The target is a DUF7683 domain-containing protein from an Alphaproteobacteria bacterium: MVEIERYIAVFNRDGFGDEFLVQELPLPDIPLLELQKLFSIAGDNPMYDCYPITIANVSFFKKWVDQEFNFERYEYFLECSAKS

The starting binder is a nanobody: QVQLVESGGGLVQPGGSLRLSCAASGSIRRLRTAGWYRQAPGEQRESVASMSPGGNEIYADSVKGRFTISRDNAKNTVALQMNSLKPEDTAVYYCHAKVKVGPYISDYWGQGTQVTVSS

In silico complex, binder last:
């Protein structure tokens, strides 16, 4: 079991600069079950991969971050990193 | 799995140029830091050039002004333009990347490409 921190990774879309990570938006500890439900992920999956944040699910994340989302310019992913 | 594949090495005369390329293949991964190292016979592997998030570039003093690191975002590749090559640049050049895999950032290395600068 790995202790992790979750965040929103922000990338430029194709045609808007390089595809390197632009910034990371920290998230609080969101219950894993809520994330699994949102993304239709099985209960035994700890969600260590990246998951796209889109128009269809962004309203969930607006509860946790005070950030304007611009899907015309950026792509957003739910990601995590192991705590050091 | 992430694989790094180098190309562009070879034999060149002093004062010549080469362009090395490194492509990530096998899976979609997010590069955090990517760059080039080199190792001459009997020497330790040394950093030549690197690029990190935000486009920060770092060069070894011995190559500043002669080498340029660049990125092709559409192809997820990193290149090293080597100009004004000298015999002391002779080495095996390795692509290196720090890549996020799940919750971890891991180091990946290419197999190396030989650069030989000789008359």
């Amino acid at each position: 079991m790995v202790e992790i921190e979750r965040y929103i990774a922000v990338f430029n879309r194709d045609g808007f600069g390089d595809e390197f990570l632009v910034q990371e938006l920290p998230l609080p500890d969101i219950p894993l079950l809520e994330l699994q439900k949102l993304f239709s992920i099985a209960g035994d999956n700890p969600m260590y991969d990246c998951y796209p944040i889109t128009i269809a699910n962004v309203s969930f994340f607006k509860k946790w971050v005070d950030q304007e989302f611009n899907f015309e310019r950026y792509e957003y992913f739910l990601e995590c990193s192991a705590k050091s | 799995q992430v694989q790094l594949v180098e190309s562009g090495g070879g034999l060149v005369q002093p004062g010549g140029s080469l362009r090395l390329s490194c492509a990530a293949s096998g899976s979609i991964r997010r590069l955090r830091t990517a760059g080039w190292y080199r190792q001459a016979p009997g020497e330790q592997r040394e950093s030549v050039a690197s690029m990190s998030p935000g486009g920060n570039e770092i060069y070894a003093d011995s190559v500043k002004g002669r080498f340029t690191i660049s990125r092709d975002n559409a192809k997820n590749t990193v290149a090293l333009q080597m100009n004004s090559l000298k015999p002391e640049d002779t080495a095996v050049y390795y692509c290196h990347a720090k890549v996020k895999v799940g919750p971890y950032i891991s180091d990946y290395w290419g197999q190396g490409t030989q650069v030989t600068v000789s008359s």

The site combines a target loop, D18 to L21, with target strand residues E79 to A82 and the nearby V2 and Y48. The binder meets the loop with P53 in CDR2 and framework residues R71 and N73, and the strand with K100, P103 and Y104 in CDR3. Its R32, in CDR1, reaches both. Numbering is sequential along each chain and follows no antibody scheme.

Nothing here has been tested at the bench: the structures and all effects on binding are computed predictions. Each step is made on, and compared with, the best design so far, called the incumbent.

## Step 1: P53D and Y104V

Together, P53D and Y104V are predicted to be damaging. In the incumbent, P53 rests against target F20 and Y104 against target V2 and A82, while the variant cannot be placed reliably. A charge beside the phenyl ring or the loss of tyrosine's broad surface could each be responsible.

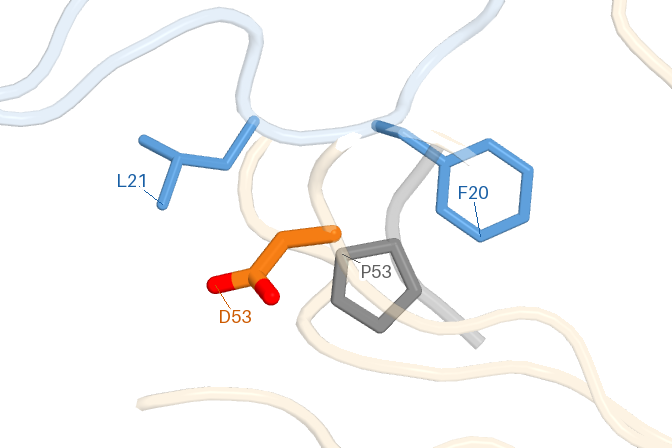
P53D near target F20 and L21, with the old side chain in gray, the new one in orange and target residues in blue. These views use one predicted model apiece and draw its polar contacts as dashes; some don't hold up in repeat predictions, and the text doesn't count them.

## Step 2: L31M and K100R

Pairing L31M with K100R is predicted to be damaging. Binder L31 only grazes target F20, whereas K100 lies along target E79 and hydrogen bonds to the C80 backbone. Arginine keeps the charge but alters reach and bonding geometry. With the variant's binding mode uncertain, neither change can be singled out.

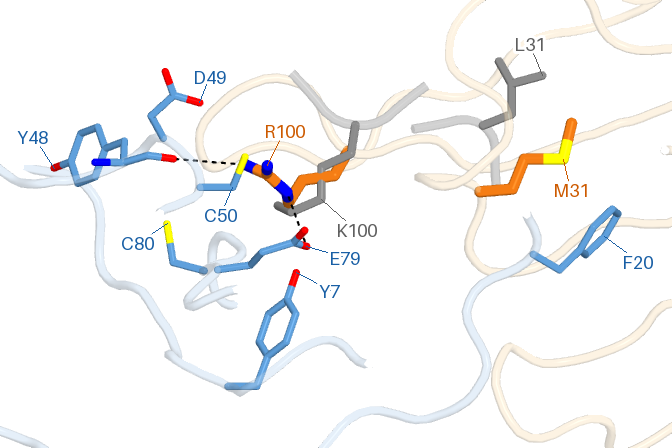
K100R and L31M, with target residues including F20, E79 and C80.

## Step 3: R32F

R32F is predicted to be severely damaging. The arginine leans on target L21 and forms a salt bridge with target E79. Phenylalanine offers nonpolar surface but cannot pair with a carboxylate, which may be why no convincing complex emerges.

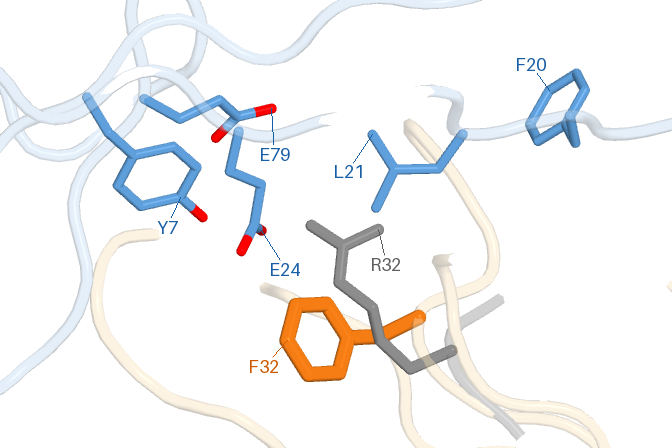
R32F among target Y7, F20, L21, E24 and E79.

## Step 4: P53Y

The prediction for P53Y is a damaging one. Proline's contact with target F20 gives way to an arrangement too uncertain to read. Although aromatic rings can stack, tyrosine may be too large here, and it also removes proline's backbone constraint.

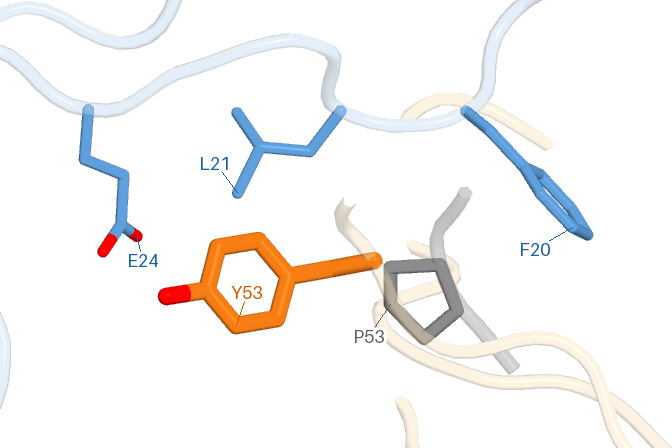
P53Y beside target F20, L21 and E24.

## Step 5: P53V and P103Y

Replacing two prolines, with P53V and P103Y, is predicted to be damaging. Binder P53 touches target F20, while P103 sits against target Y48, S81 and A82 and shares a backbone hydrogen bond with A82. The variant has no dependable placement, and the cost could come from either loop.

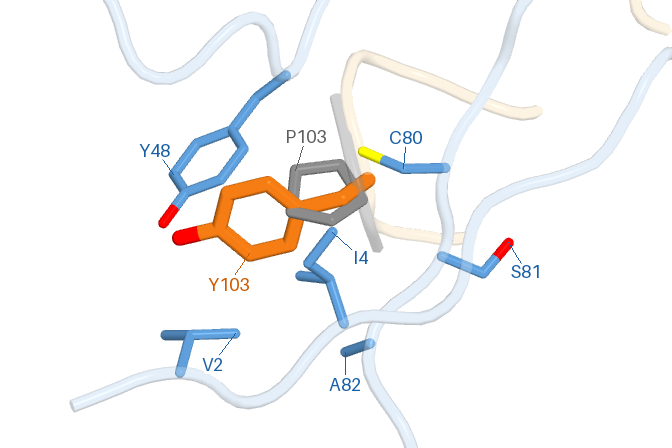
P103Y, with target residues including Y48, S81 and A82.

## Step 6: Y104K

On its own, Y104K is predicted to be damaging. The tyrosine covers target V2 and A82, both small and nonpolar. The lysine's contacts cannot be assigned, but a flexible, charged side chain is plausibly a poor substitute for a ring on that surface.

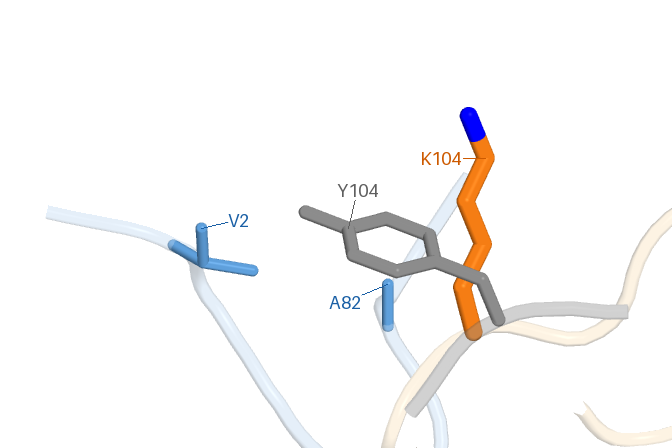
Y104K next to target V2 and A82.

## Step 7: G102E and Y104K

Combining G102E with Y104K is also predicted to be damaging, and leaves the complex poorly defined. Binder G102 brushes target Y48, D49 and C80, so a glutamate might be repelled by D49. Since Y104K is already unfavorable alone, the glutamate's own effect is unknown.

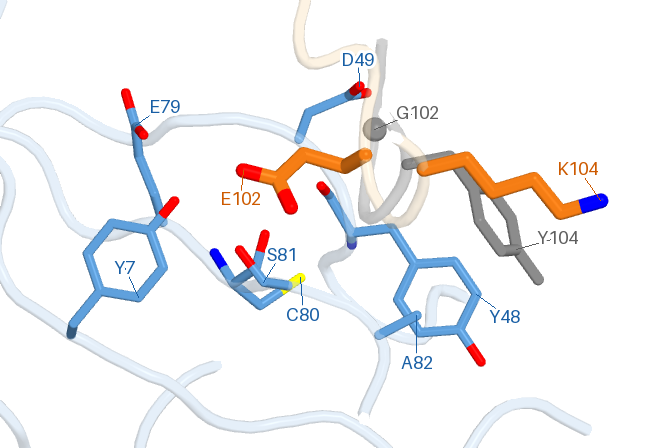
G102E and Y104K laid onto the earlier design's pose, with target residues including Y48, D49, C80 and A82.

## Step 8: G102R

G102R is predicted to be damaging. The glycine lies close to target D49, yet an opposite charge here yields no trustworthy binding mode. The position may have little room, or may depend on backbone angles that glycine adopts most easily.

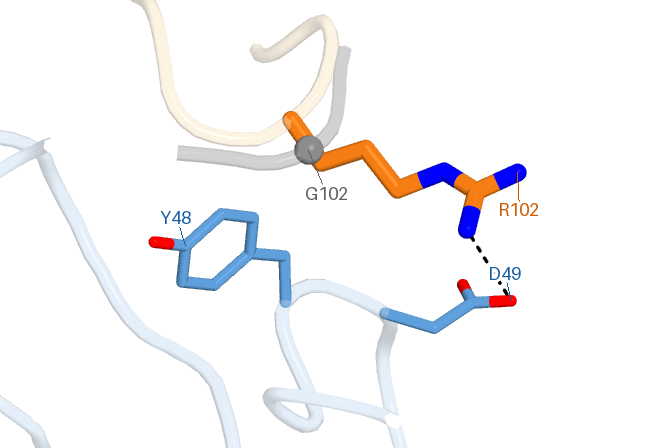
G102R beside target Y48 and D49.

## Step 9: P103I

P103I is predicted to be strongly advantageous, and the variant becomes the incumbent. Isoleucine keeps the contacts with target Y48, S81 and A82, including the backbone hydrogen bond, and adds target C80. A branched hydrophobe on a less constrained backbone may fit this strand better.

The rest of the interface adjusts too. Binder I28 now meets target E19, binder R32 gains a salt bridge to target E24, and binder G54 forms a backbone hydrogen bond with target V22. Binder K100 and Y104 lose their packing against target E79 and V2, respectively. The benefit may therefore extend well beyond the changed residue.

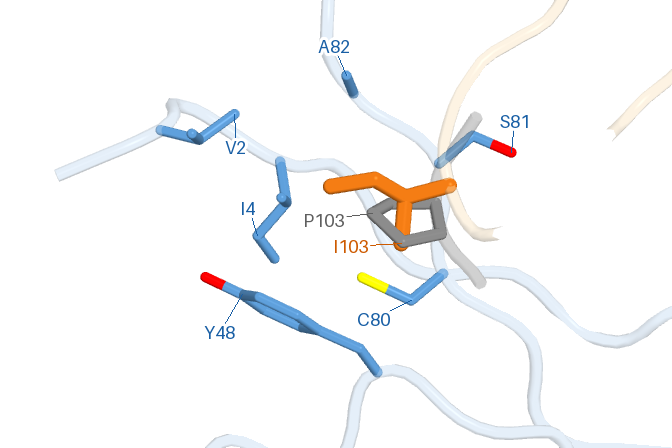
P103I, with target residues including Y48, C80, S81 and A82.

## Step 10: R32P

Introducing R32P is predicted to be highly damaging. The incumbent's arginine touches target L21 and bridges to both E24 and E79. Proline can make neither salt bridge and may distort CDR1, and the variant finds no clear position on the target.

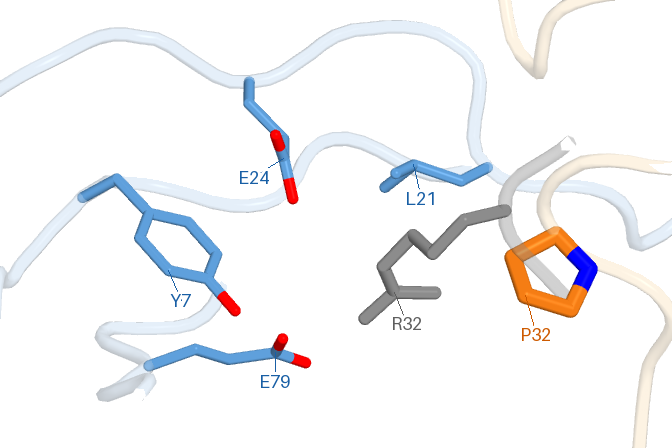
R32P laid onto the earlier design's pose, with target Y7, L21, E24 and E79.

## Step 11: I28V

Shortening a CDR1 side chain with I28V is predicted to be advantageous, so it is carried forward alongside P103I. Both residues sit against target E19 and F20. The smaller valine may fit more comfortably, but the contacts do not explain the gain.

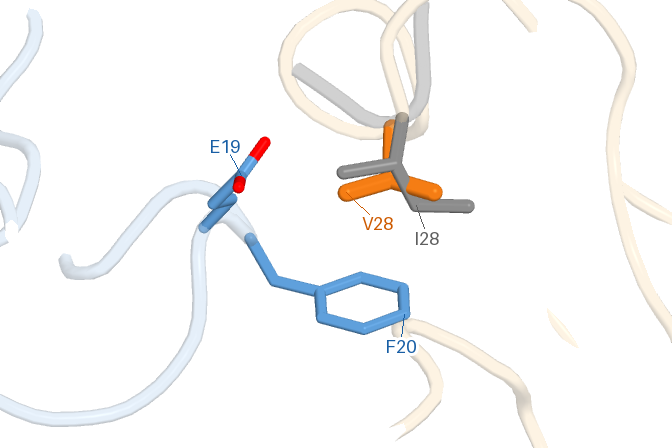
I28V against target E19 and F20.

## Step 12: P53A

P53A is predicted to be very damaging. By now the proline rests on target L21, and alanine keeps that contact. However, binder G54 loses its backbone hydrogen bond to target V22, and binder K100 trades a hydrogen bond with target S81 for simple packing. Proline's shape and rigidity probably help seat CDR2, which would fit both a larger and a smaller replacement faring worse.

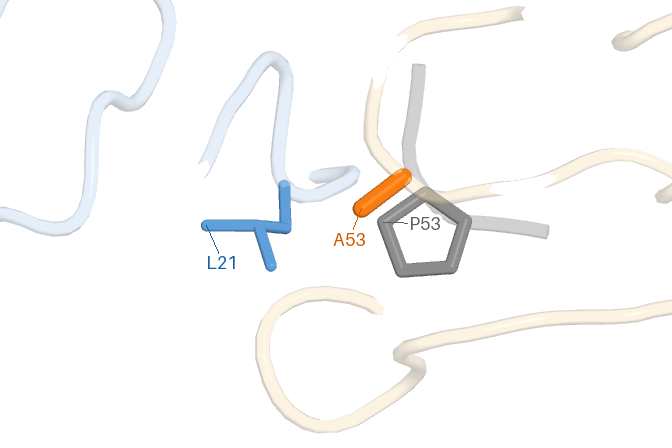
P53A beside target L21.

## Step 13: R29I

For R29I, the predicted effect is severely damaging. In the incumbent, R29 lies against target F11 and forms a salt bridge with target E75. The variant binds in a different modelled orientation, with the isoleucine against target D49, suggesting that the arginine helps set how the nanobody sits.

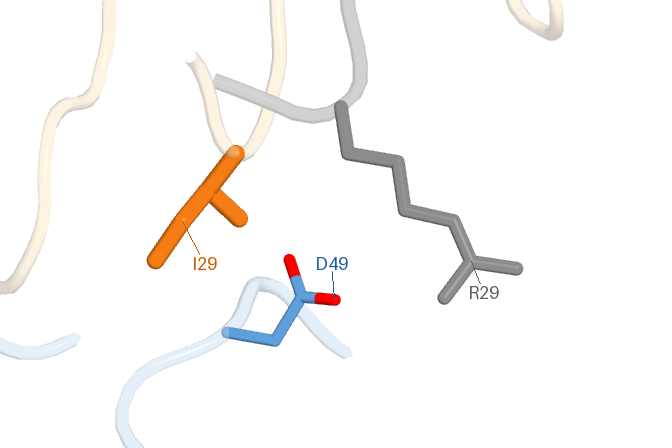
R29I near target D49, with the old binder laid onto the new pose.

## Step 14: R32L and I105S

The combination of R32L and I105S is predicted to be highly damaging, with no reliable complex to inspect. Leucine cannot replace the salt bridges to target E24 and E79, while binder I105 has only glancing contact with target S81 to lose. Earlier changes at position 32 make R32L the likelier cause, though this step does not isolate it.

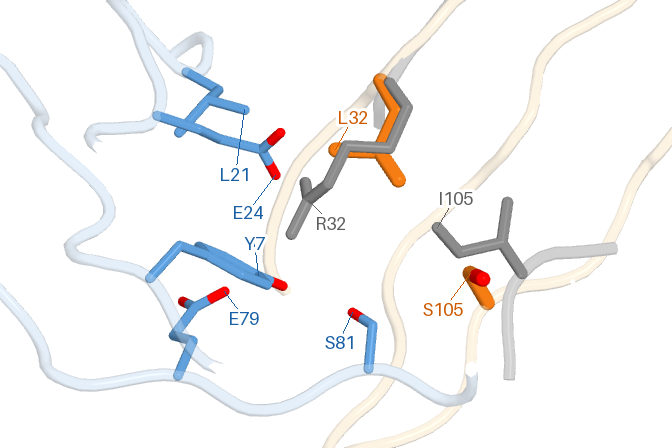
R32L and I105S laid onto the earlier design's pose, with target Y7, L21, E24, E79 and S81.

## Step 15: G54W

G54W is predicted to be very damaging. The glycine approaches target V22 closely enough for their backbones to hydrogen bond. An indole ring may crowd that approach, although the variant's placement is too doubtful to show a specific clash.

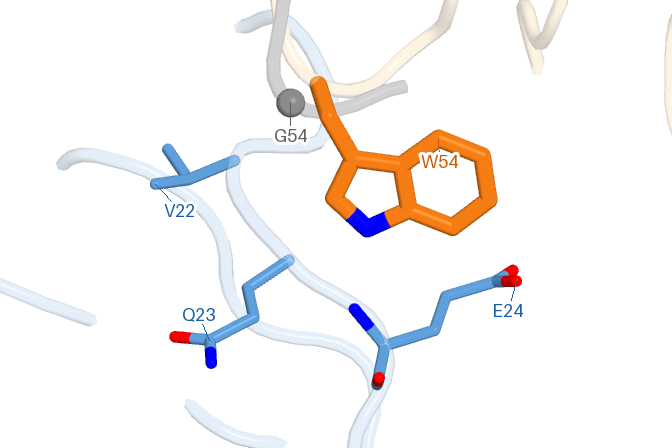
G54W alongside target V22, Q23 and E24.

## Step 16: G54P

At the same position, G54P is predicted to be tolerated, leaving things about level, and the incumbent keeps its glycine. The backbone bond to target V22 disappears, but proline meets target Q23 and binder N76 gains contact with target F20. These contacts may compensate, so neither the glycine nor its hydrogen bond appears indispensable.

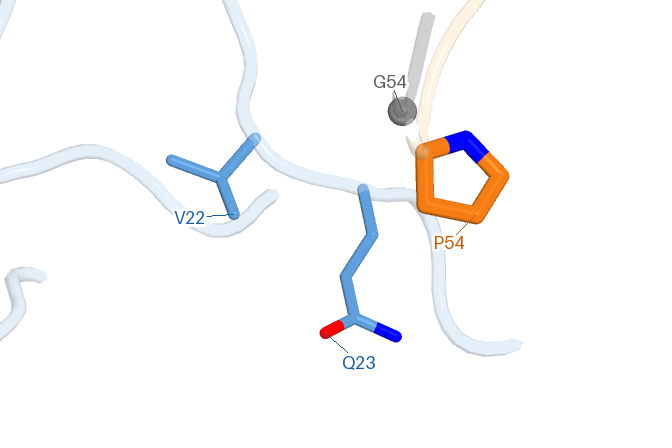
G54P next to target V22 and Q23.

## Step 17: A34I and I105Y

Making A34I and I105Y together is predicted to be advantageous, and both join the incumbent. Binder A34 has no consistent target contact, whereas isoleucine reaches target F20, a natural partner for a nonpolar side chain. Tyrosine at 105 turns a faint touch on target S81 into packing and a hydrogen bond. Elsewhere, binder A24 gains contact with target F20 and binder N73 loses target D18. Either change, or both, could supply the benefit.

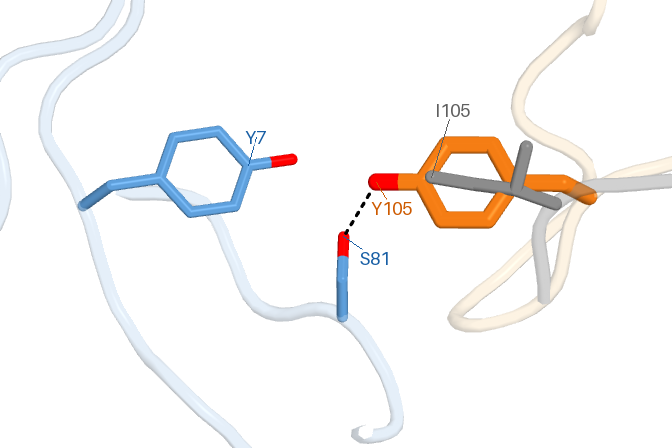
I105Y near target Y7 and S81.

## Step 18: K100W

K100W is predicted to be severely damaging. In the incumbent, lysine runs along target E79 and hydrogen bonds to target S81 and the C80 backbone. The variant has no well-defined binding mode, plausibly because a bulky, neutral ring cannot reproduce those polar contacts.

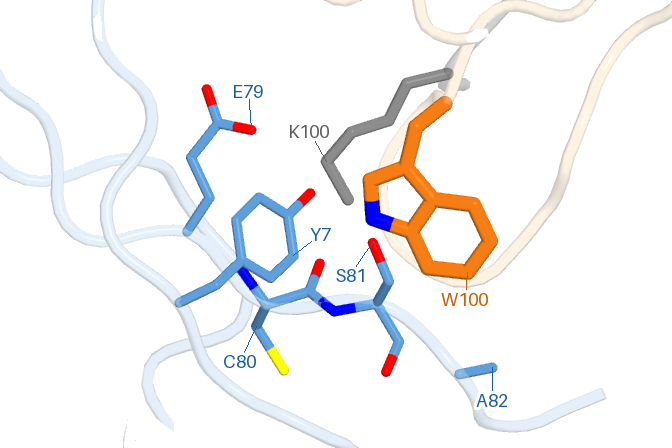
K100W laid onto the earlier design's pose, with target Y7, E79, C80, S81 and A82.

## The resulting design and what the target wants

The best design carries I28V, A34I, P103I and I105Y. It is predicted to be far better than the start, with a confidently modelled interface.

Its sequence is: QVQLVESGGGLVQPGGSLRLSCAASGSVRRLRTIGWYRQAPGEQRESVASMSPGGNEIYADSVKGRFTISRDNAKNTVALQMNSLKPEDTAVYYCHAKVKVGIYYSDYWGQGTQVTVSS

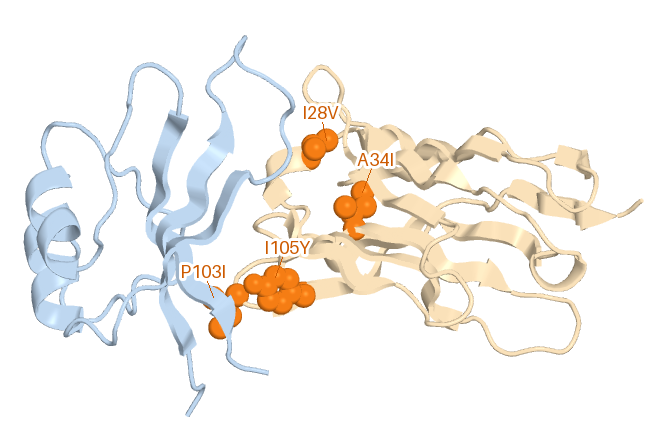
The whole final complex, with the target in pale blue, the binder in pale orange and side chains that differ from the start as orange spheres.

The predictions favor long, positively charged side chains facing the target's glutamates. Binder R32 pairs with target E24 and E79, binder R29 pairs with target E75, and binder K100 lies beside target E79 while hydrogen bonding to that strand. Every nonpolar replacement tried at these positions comes with a large predicted loss.

Around target F20, they favor a nonpolar enclosure, supplied by binder A24, V28, L31, I34 and V78. Framework R71 also touches that ring and bridges to target D18, though no framework position is tested. Fit seems to matter more than size, since valine is preferred to isoleucine at binder position 28.

Along target C80 to A82, the clearest preference is for isoleucine at binder position 103, with its backbone bonded to target A82. Tyrosine is favored over lysine at binder position 104, while the support for binder Y105 is shared with I34.

Finally, the predictions favor keeping proline at binder position 53 and compact residues where the loops approach the target: glycine or proline at 54, and glycine at 102. They argue against adding bulk at those positions, or trading the charged contacts for hydrophobic surface.